The starting design is a 94-residue helical minibinder that lies along a mostly helical stretch of its target, the terminase small subunit from Bradyrhizobium.

Target sequence, possibly one domain of the protein: MKPPGKTNLDRMLRTAYAEMERIQITQDALVAEGLLKKADPGQLRRRDDYAGMVRLIEVITSDQVMLDRIKAGAARERIAPAGAADDIEAEPKDEAAAE

Starting design: EDLLRILQDEGDDDLIFLFLAAKKGYDLNSPAFKFFKKYVEVMESSFDSDDERKEYYAKMRVKLKILRRYFKSKGAPKEALDFIDYLKNDYFSN

A model of the two together, with the target as the first chain:
């Protein structure tokens, strides 16, 4: 199944950052309430994965050559959808009943 | 206590923070309320539009209605029920 929906790098960054923070805050609250003795290692690994996504997106958005390559790649793959070069497009929703 | 364990196992962070905030009642200086405020700020930071915020607030109000019923059935003090009403009618108003 192709990934659905439409997004862009700014929205992806905000989402990854918020998930990283949400996990941390939840673990901190559970430890403070005594429900956990320490943060769950699995949740912290998920937090670290989102942190890595934040760092990756920041590298991409600070590098115009990389942004240009992403835009060029998107143009070769399909009819150019609405959006800027920093957008990462999913297939439009109306094609072939979800593609 | 038993509900909190279930909520923790199901991973419903919204309900976890609402429960913890209501358990401390109206103590704005409590660690539970400080975590609640920060959690909501983080969730709001992910929204792209006011429609997303309104949708989230509506879901929180539904969860508060359920939580109020639970707290009342357990004999919670009036102050806790009043705080749940404050969150539902004021904090998460449109």

At one end of the site, binder L4 and Q8, on helix 1, rest against target L35 and L30. On helix 2, binder D13 forms a salt bridge with target R22 and a hydrogen bond to T26, binder F17 covers target I25, T26 and A29, and binder L20 meets target E33. Helix 3 sets F35 against target D28, A29 and A32, V42 against target A18, E21, R22 and I25, and both Y39 and M43 against target R22. At the far end, binder D48 pairs with target R11 and R14, and binder E52 with target R11.

All structures and outcomes here are computed, and none has been measured experimentally. Each variant edits the binder and is compared with the baseline, the best design up to that point.

## Variant 1: F47L

With F47L, predicted binding is essentially unchanged, and the baseline stays. Binder position 47 lies in the loop after helix 3, where phenylalanine only grazes target R14 and leucine does the same. The ring seems to add little at this edge.

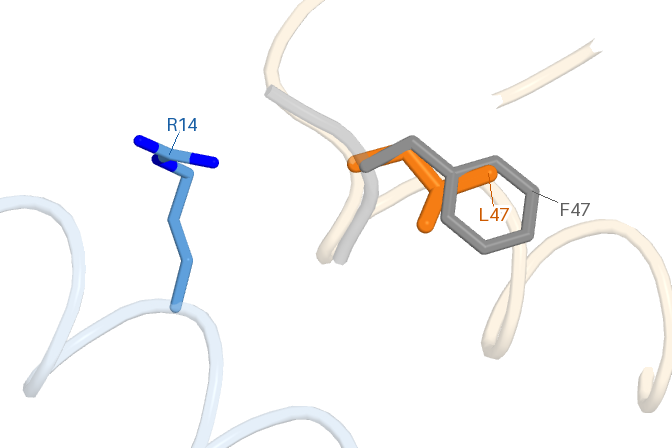
Binder edit F47L beside target R14, with the old side chain in gray, the new one in orange and target residues in blue. These views use one predicted model apiece and draw its polar contacts as dashes; only those that persist from model to model count as bonds in the text.

## Variant 2: Q8V, A32Y, V42H

Q8V, A32Y and V42H together score below the baseline. The complex cannot be modelled reliably, so the new contacts are unknown. Binder V42 sits among target A18, E21, R22 and I25, where histidine may be too bulky. But tyrosine also greatly enlarges binder A32, near target E33, and valine shortens the side chain reaching target L30, so the cause stays open.

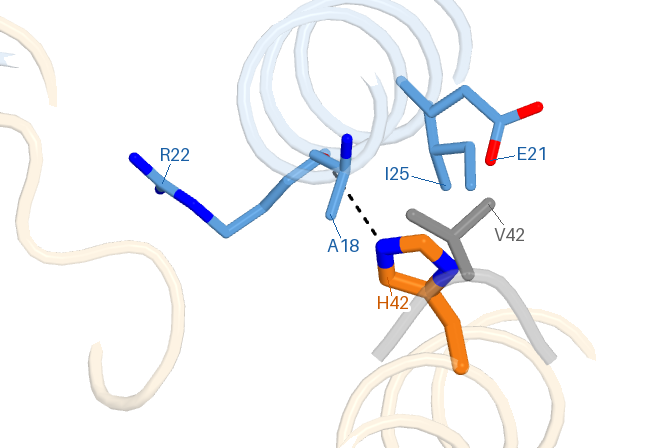
Binder edit V42H with target A18, E21, R22 and I25.

## Variant 3: K24P, F35E

The combination of K24P and F35E is predicted to be harmful. It yields no dependable placement, and either edit could be responsible. Proline at binder position 24, close to target E33, is likely to disturb helix 2. Glutamate at binder position 35 removes a ring from target A29 and A32 and brings negative charge toward target D28.

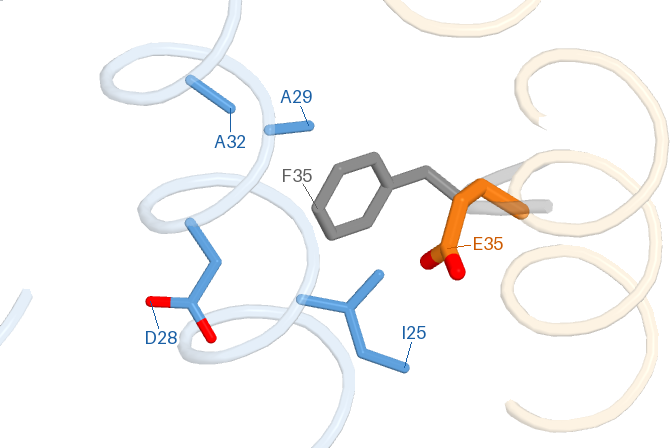
Binder edit F35E with target I25, D28, A29 and A32.

## Variant 4: Q8M, V42T

Q8M with V42T ranks about level with the baseline, and neither edit is kept. Binder M8 retains glutamine's contact with target L30 and also reaches L36. Binder T42, shaped much like valine, still meets target A18, E21, R22 and I25. Both edits could be neutral, or their effects could offset each other.

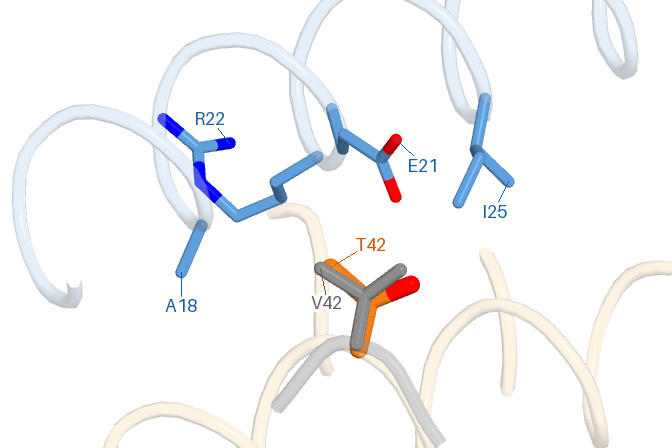
Binder edit V42T with target A18, E21, R22 and I25.

## Variant 5: Y39R

Y39R is expected to make a weaker binder. The original tyrosine, on helix 3, lies against target R22, and an aromatic ring is a good partner for arginine's flat, charged end. The edit removes that ring and puts like charges close together. This is a plausible explanation, though the variant's own position on the target is uncertain.

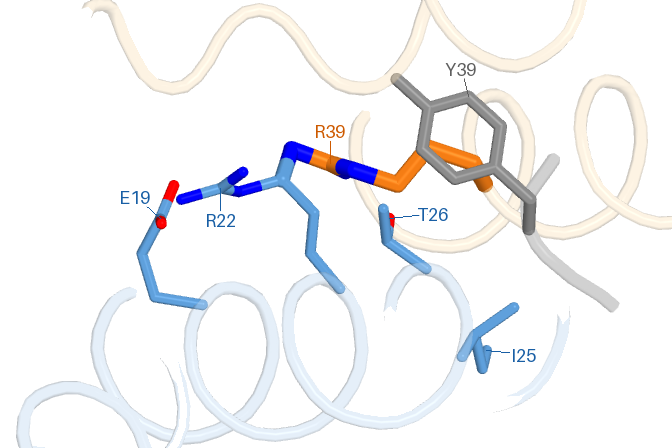
Binder edit Y39R with target E19, R22, I25 and T26.

## Variant 6: Q8K, M43Y

Combining Q8K and M43Y reduces predicted binding. No trustworthy complex emerges to separate them. Lysine brings a charge to the binder position facing hydrophobic target L30, while tyrosine replaces the flexible binder methionine beside target R22 with a rigid ring that may not fit.

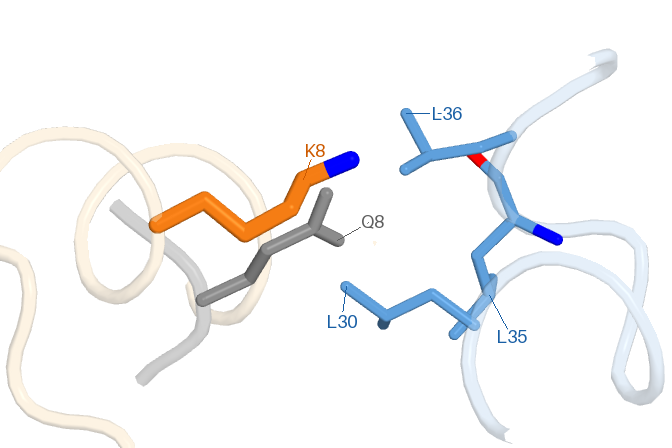
Binder edit Q8K with target L30, L35 and L36.

## Variant 7: F35L, D48K

The variant carrying F35L and D48K ranks worse. Its docking is unresolved, but charge is the obvious suspect: binder D48 forms salt bridges with target R11 and R14, and lysine would repel both. Leucine at binder position 35 also offers less surface to target D28, A29 and A32, and may share the cost.

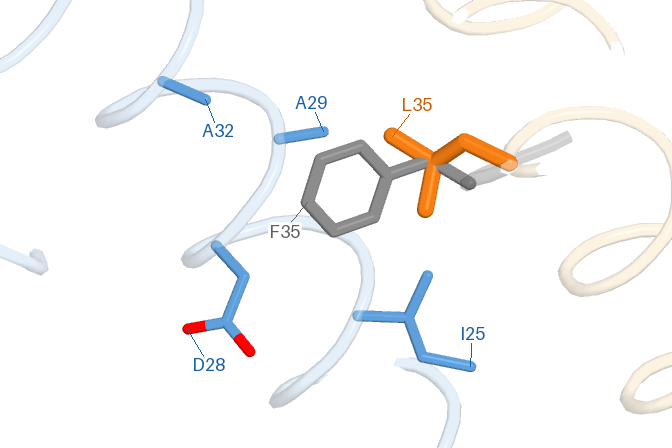
Binder edit F35L with target I25, D28, A29 and A32.

## Variant 8: L4I, L20I, F35E

L4I, L20I and F35E jointly score below the baseline, and the model does not settle on an arrangement. The isoleucines alter shape at the binder positions facing target L35 and E33 while staying hydrophobic. F35E is more drastic, again placing an acid near target D28. Its presence in variant 3 as well strengthens the suspicion without isolating it.

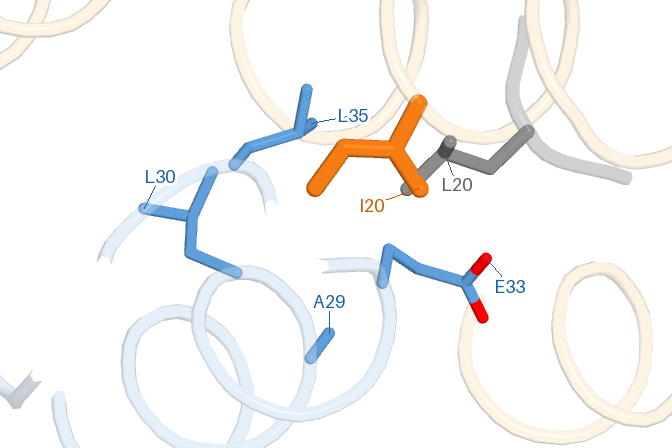
Binder edit L20I with target A29, L30, E33 and L35.

## Variant 9: R5W, I16K, V42T

With R5W, I16K and V42T, predicted binding is reduced and the binder's placement becomes unclear. V42T preserved its contacts in variant 4, so the other edits look likelier causes. Binder I16 brushes target L30, an unfavorable neighbor for lysine's charge. Binder R5 has no stable target contact, so the interface says little about tryptophan there.

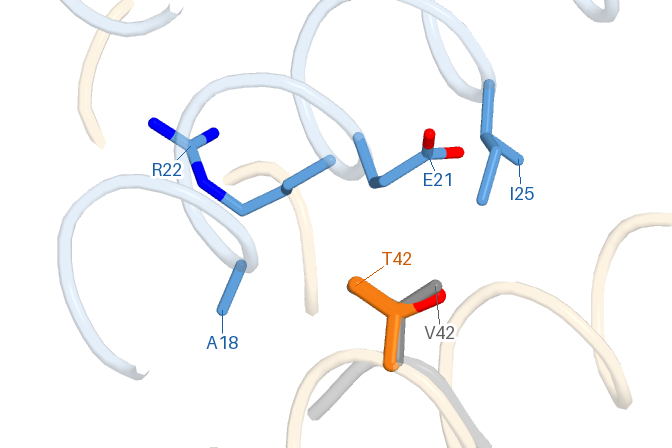
Binder edit V42T with target A18, E21, R22 and I25.

## Variant 10: L20M

L20M is predicted to be harmless, but brings no gain and is not retained. Methionine on binder helix 2 leans against target E33 just as leucine does. Either can presumably cover the nonpolar stem of that glutamate.

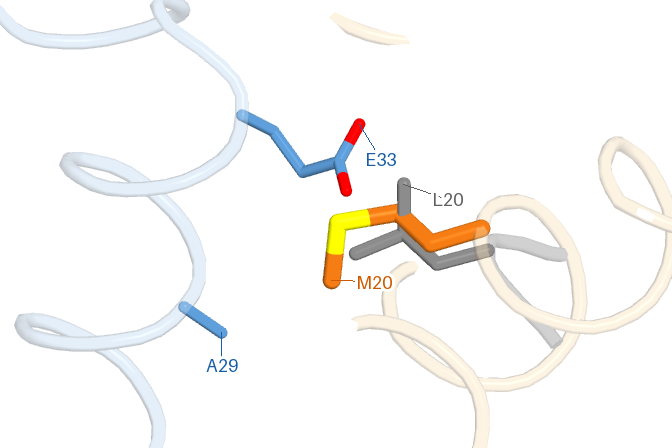
Binder edit L20M with target A29 and E33.

## Variant 11: L4Q, M43L

Together, L4Q and M43L are expected to give a weaker binder. Glutamine makes the binder's contact with target L35 polar, and leucine shortens and branches the side chain lying along target R22. Either could loosen the fit, and the predicted complex is too uncertain to say which.

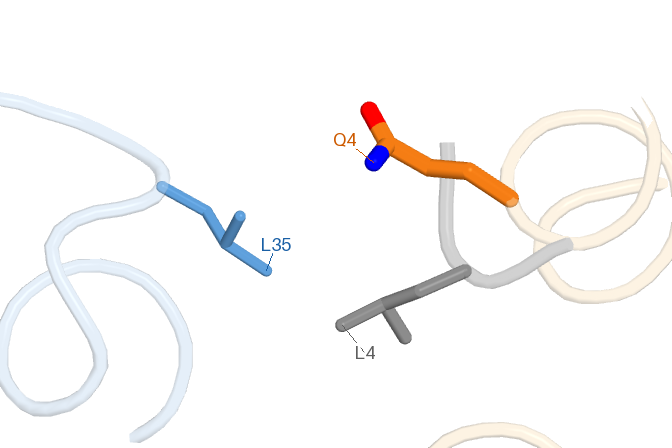
Binder edit L4Q beside target L35, with the variant laid onto the earlier design's pose.

## Variant 12: Q8M

Q8M alone ranks better and becomes the baseline. Where binder Q8 met only target L30, methionine also reaches L35 and L36 in the adjoining target loop. A flexible, nonpolar side chain probably suits this leucine cluster better than an amide does. The contacts do not explain why the same edit brought no gain alongside V42T.

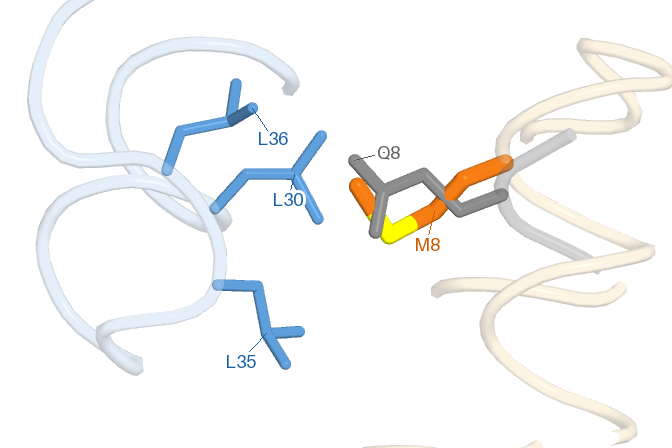
Binder edit Q8M with target L30, L35 and L36.

## Variant 13: K24F

K24F scores below the new baseline. In that baseline, binder K24 on helix 2 forms a salt bridge with target E33. Phenylalanine cannot supply the positive charge, which likely accounts for the loss, although the variant gives no reliable structure to inspect.

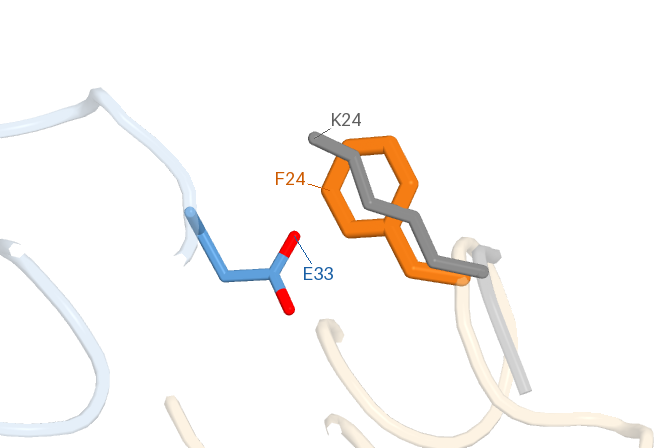
Binder edit K24F beside target E33.

## Variant 14: L7A, K38R

With L7A and K38R, predicted binding is greatly improved, and both edits enter the baseline. The contacts do not account for so large a gain. Binder position 7 has no lasting target contact before or after, binder R38 lies against target I25 as lysine did, and binder M8 actually loses target L36. Alanine might let helix 1 settle differently, or arginine might cover the isoleucine better, but neither edit can be credited alone.

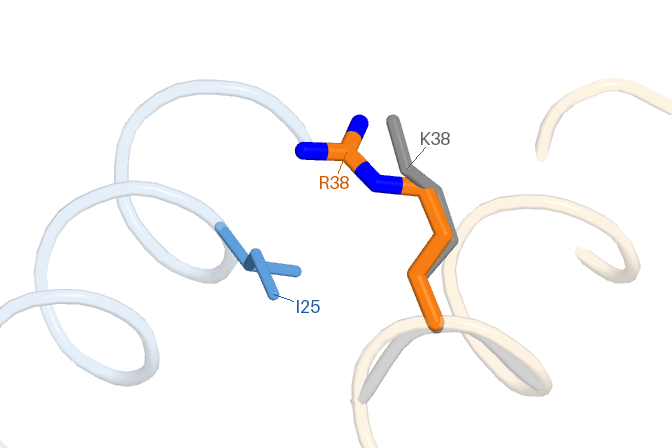
Binder edit K38R beside target I25.

## Variant 15: D13S, Y39R, E52M

D13S, Y39R and E52M together rank far worse, leaving no credible model of the complex. Serine gives up the salt bridge from binder D13 to target R22 and may lose the hydrogen bond to T26. Y39R, already unfavorable alone, adds positive charge beside that same arginine. E52M removes a binder acid that here only skims target R11. The combined changes around target R22 are the likeliest cause.

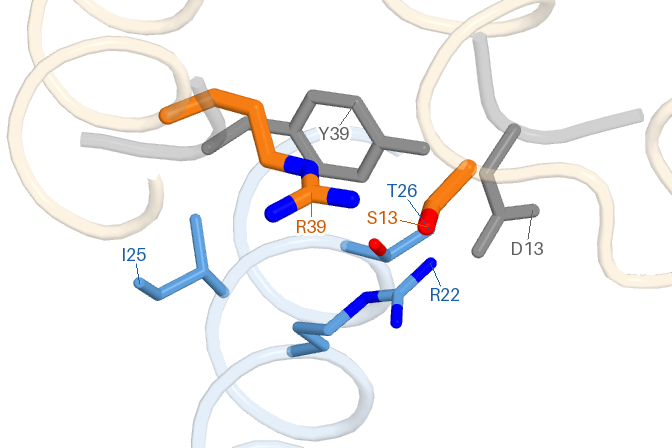
Binder edits D13S and Y39R with target R22, I25 and T26.

## Variant 16: L4F, L20F

The pair L4F and L20F is predicted to be harmful. Binder F4 keeps the contact with target L35, and binder F20 extends from target E33 to A29 and L35, but binder M8 loses L35. The rings may be crowding the methionine away from that leucine. Touching more of the target does not ensure a better design.

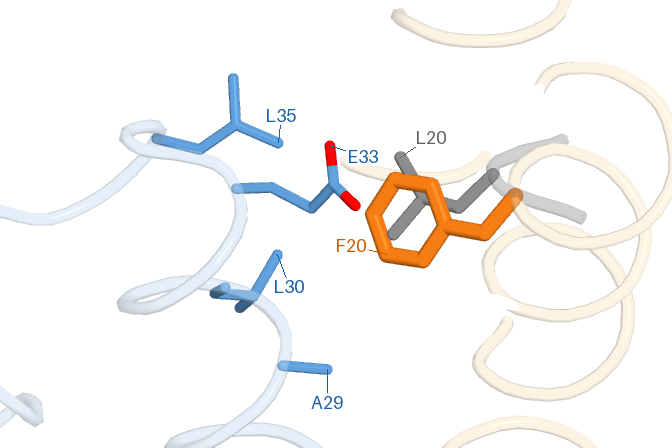
Binder edit L20F with target A29, L30, E33 and L35.

## Variant 17: V42T

V42T by itself leaves predicted binding about the same, so valine stays. Binder T42 again meets target A18, E21, R22 and I25. This partly polar pocket appears to accept a small branched side chain with or without a hydroxyl.

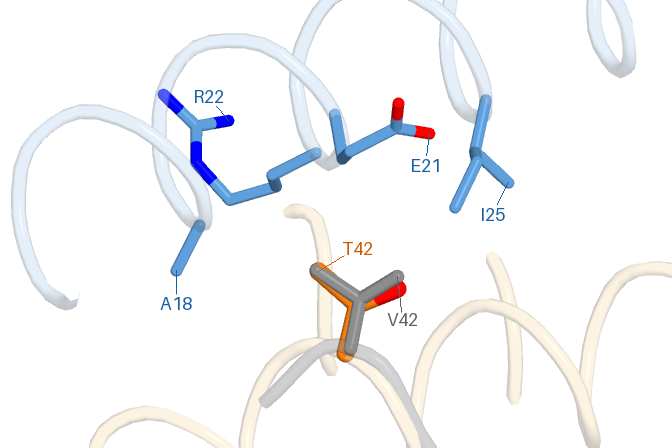
Binder edit V42T with target A18, E21, R22 and I25.

## Variant 18: L4I, F17I, V62K

The variant with L4I, F17I and V62K scores above the baseline, and all three are kept. Binder I4 now only brushes target L35, binder I17 only skims target I25 and A29, and binder position 62, on helix 4, has no consistent target contact either way.

The neighbors shift, however. Binder I16 comes to rest on target T26 and L30, and binder M8 trades target L35 for L36. Binder D13 loses its hydrogen bond to target T26, and binder V42 leaves target R22. Removing the ring may let helix 2 reseat, but no edit is isolated.

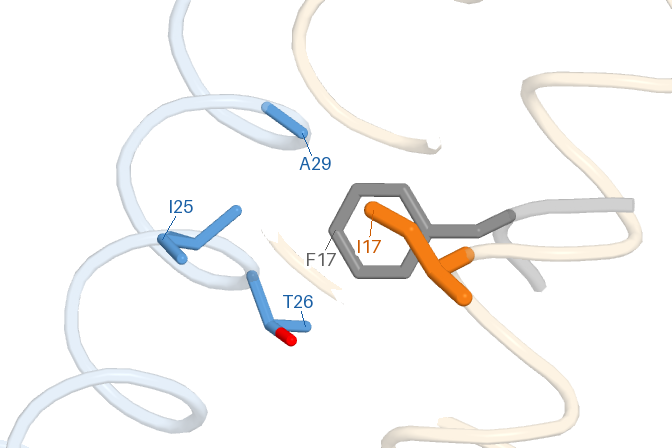
Binder edit F17I with target I25, T26 and A29.

## The resulting design

Variant 18 is the best overall, carrying L4I, L7A, Q8M, F17I, K38R and V62K. It ranks far better than the start, and its interface is predicted with confidence.

Final sequence: EDLIRIAMDEGDDDLIILFLAAKKGYDLNSPAFKFFKRYVEVMESSFDSDDERKEYYAKMRKKLKILRRYFKSKGAPKEALDFIDYLKNDYFSN

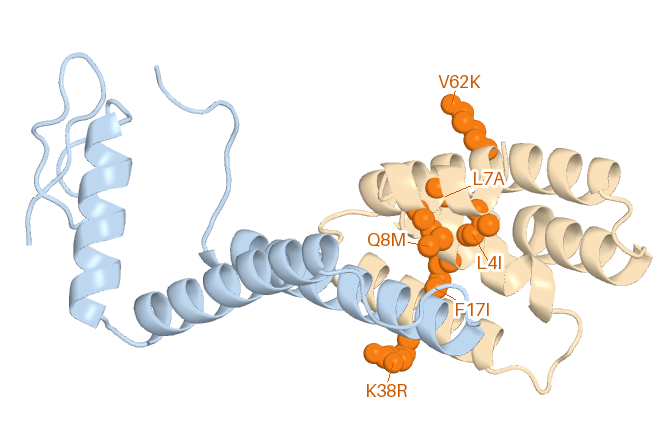
The whole final complex, with the target in pale blue, the binder in pale orange and side chains that differ from the start as orange spheres.

## What this target wants from a binder

The predictions favor nonpolar cover for the target's hydrophobic surface. Binder M8 meets target L30 and L36, and methionine there is the only edit that helps in isolation. Binder I16 covers target T26 and L30, leucine or methionine at binder position 20 meets target E33, and binder F35 spans target I25, D28, A29 and A32. Binder position 42 suits a small branched residue against target A18 and E21.

They also favor complementary charge. Binder K24 pairs with target E33, binder D48 with target R11 and R14, and binder E52 with target R11, while binder S46 adds a backbone hydrogen bond to target R14. Target R22 is flanked by binder Y39 and M43, and its salt bridge now comes from binder D14, with D13 resting on target T26. Binder R38, against target I25, is worth keeping together with A7, since their benefit appears as a pair.

The clearest things to avoid are arginine at binder position 39 and trading binder K24 for phenylalanine. Combined edits also argue, less directly, against glutamate at binder position 35, lysine at 8, 16 or 48, proline at 24, histidine at 42, and phenylalanine at both 4 and 20. Matched charge and a close fit appear to matter more than added bulk.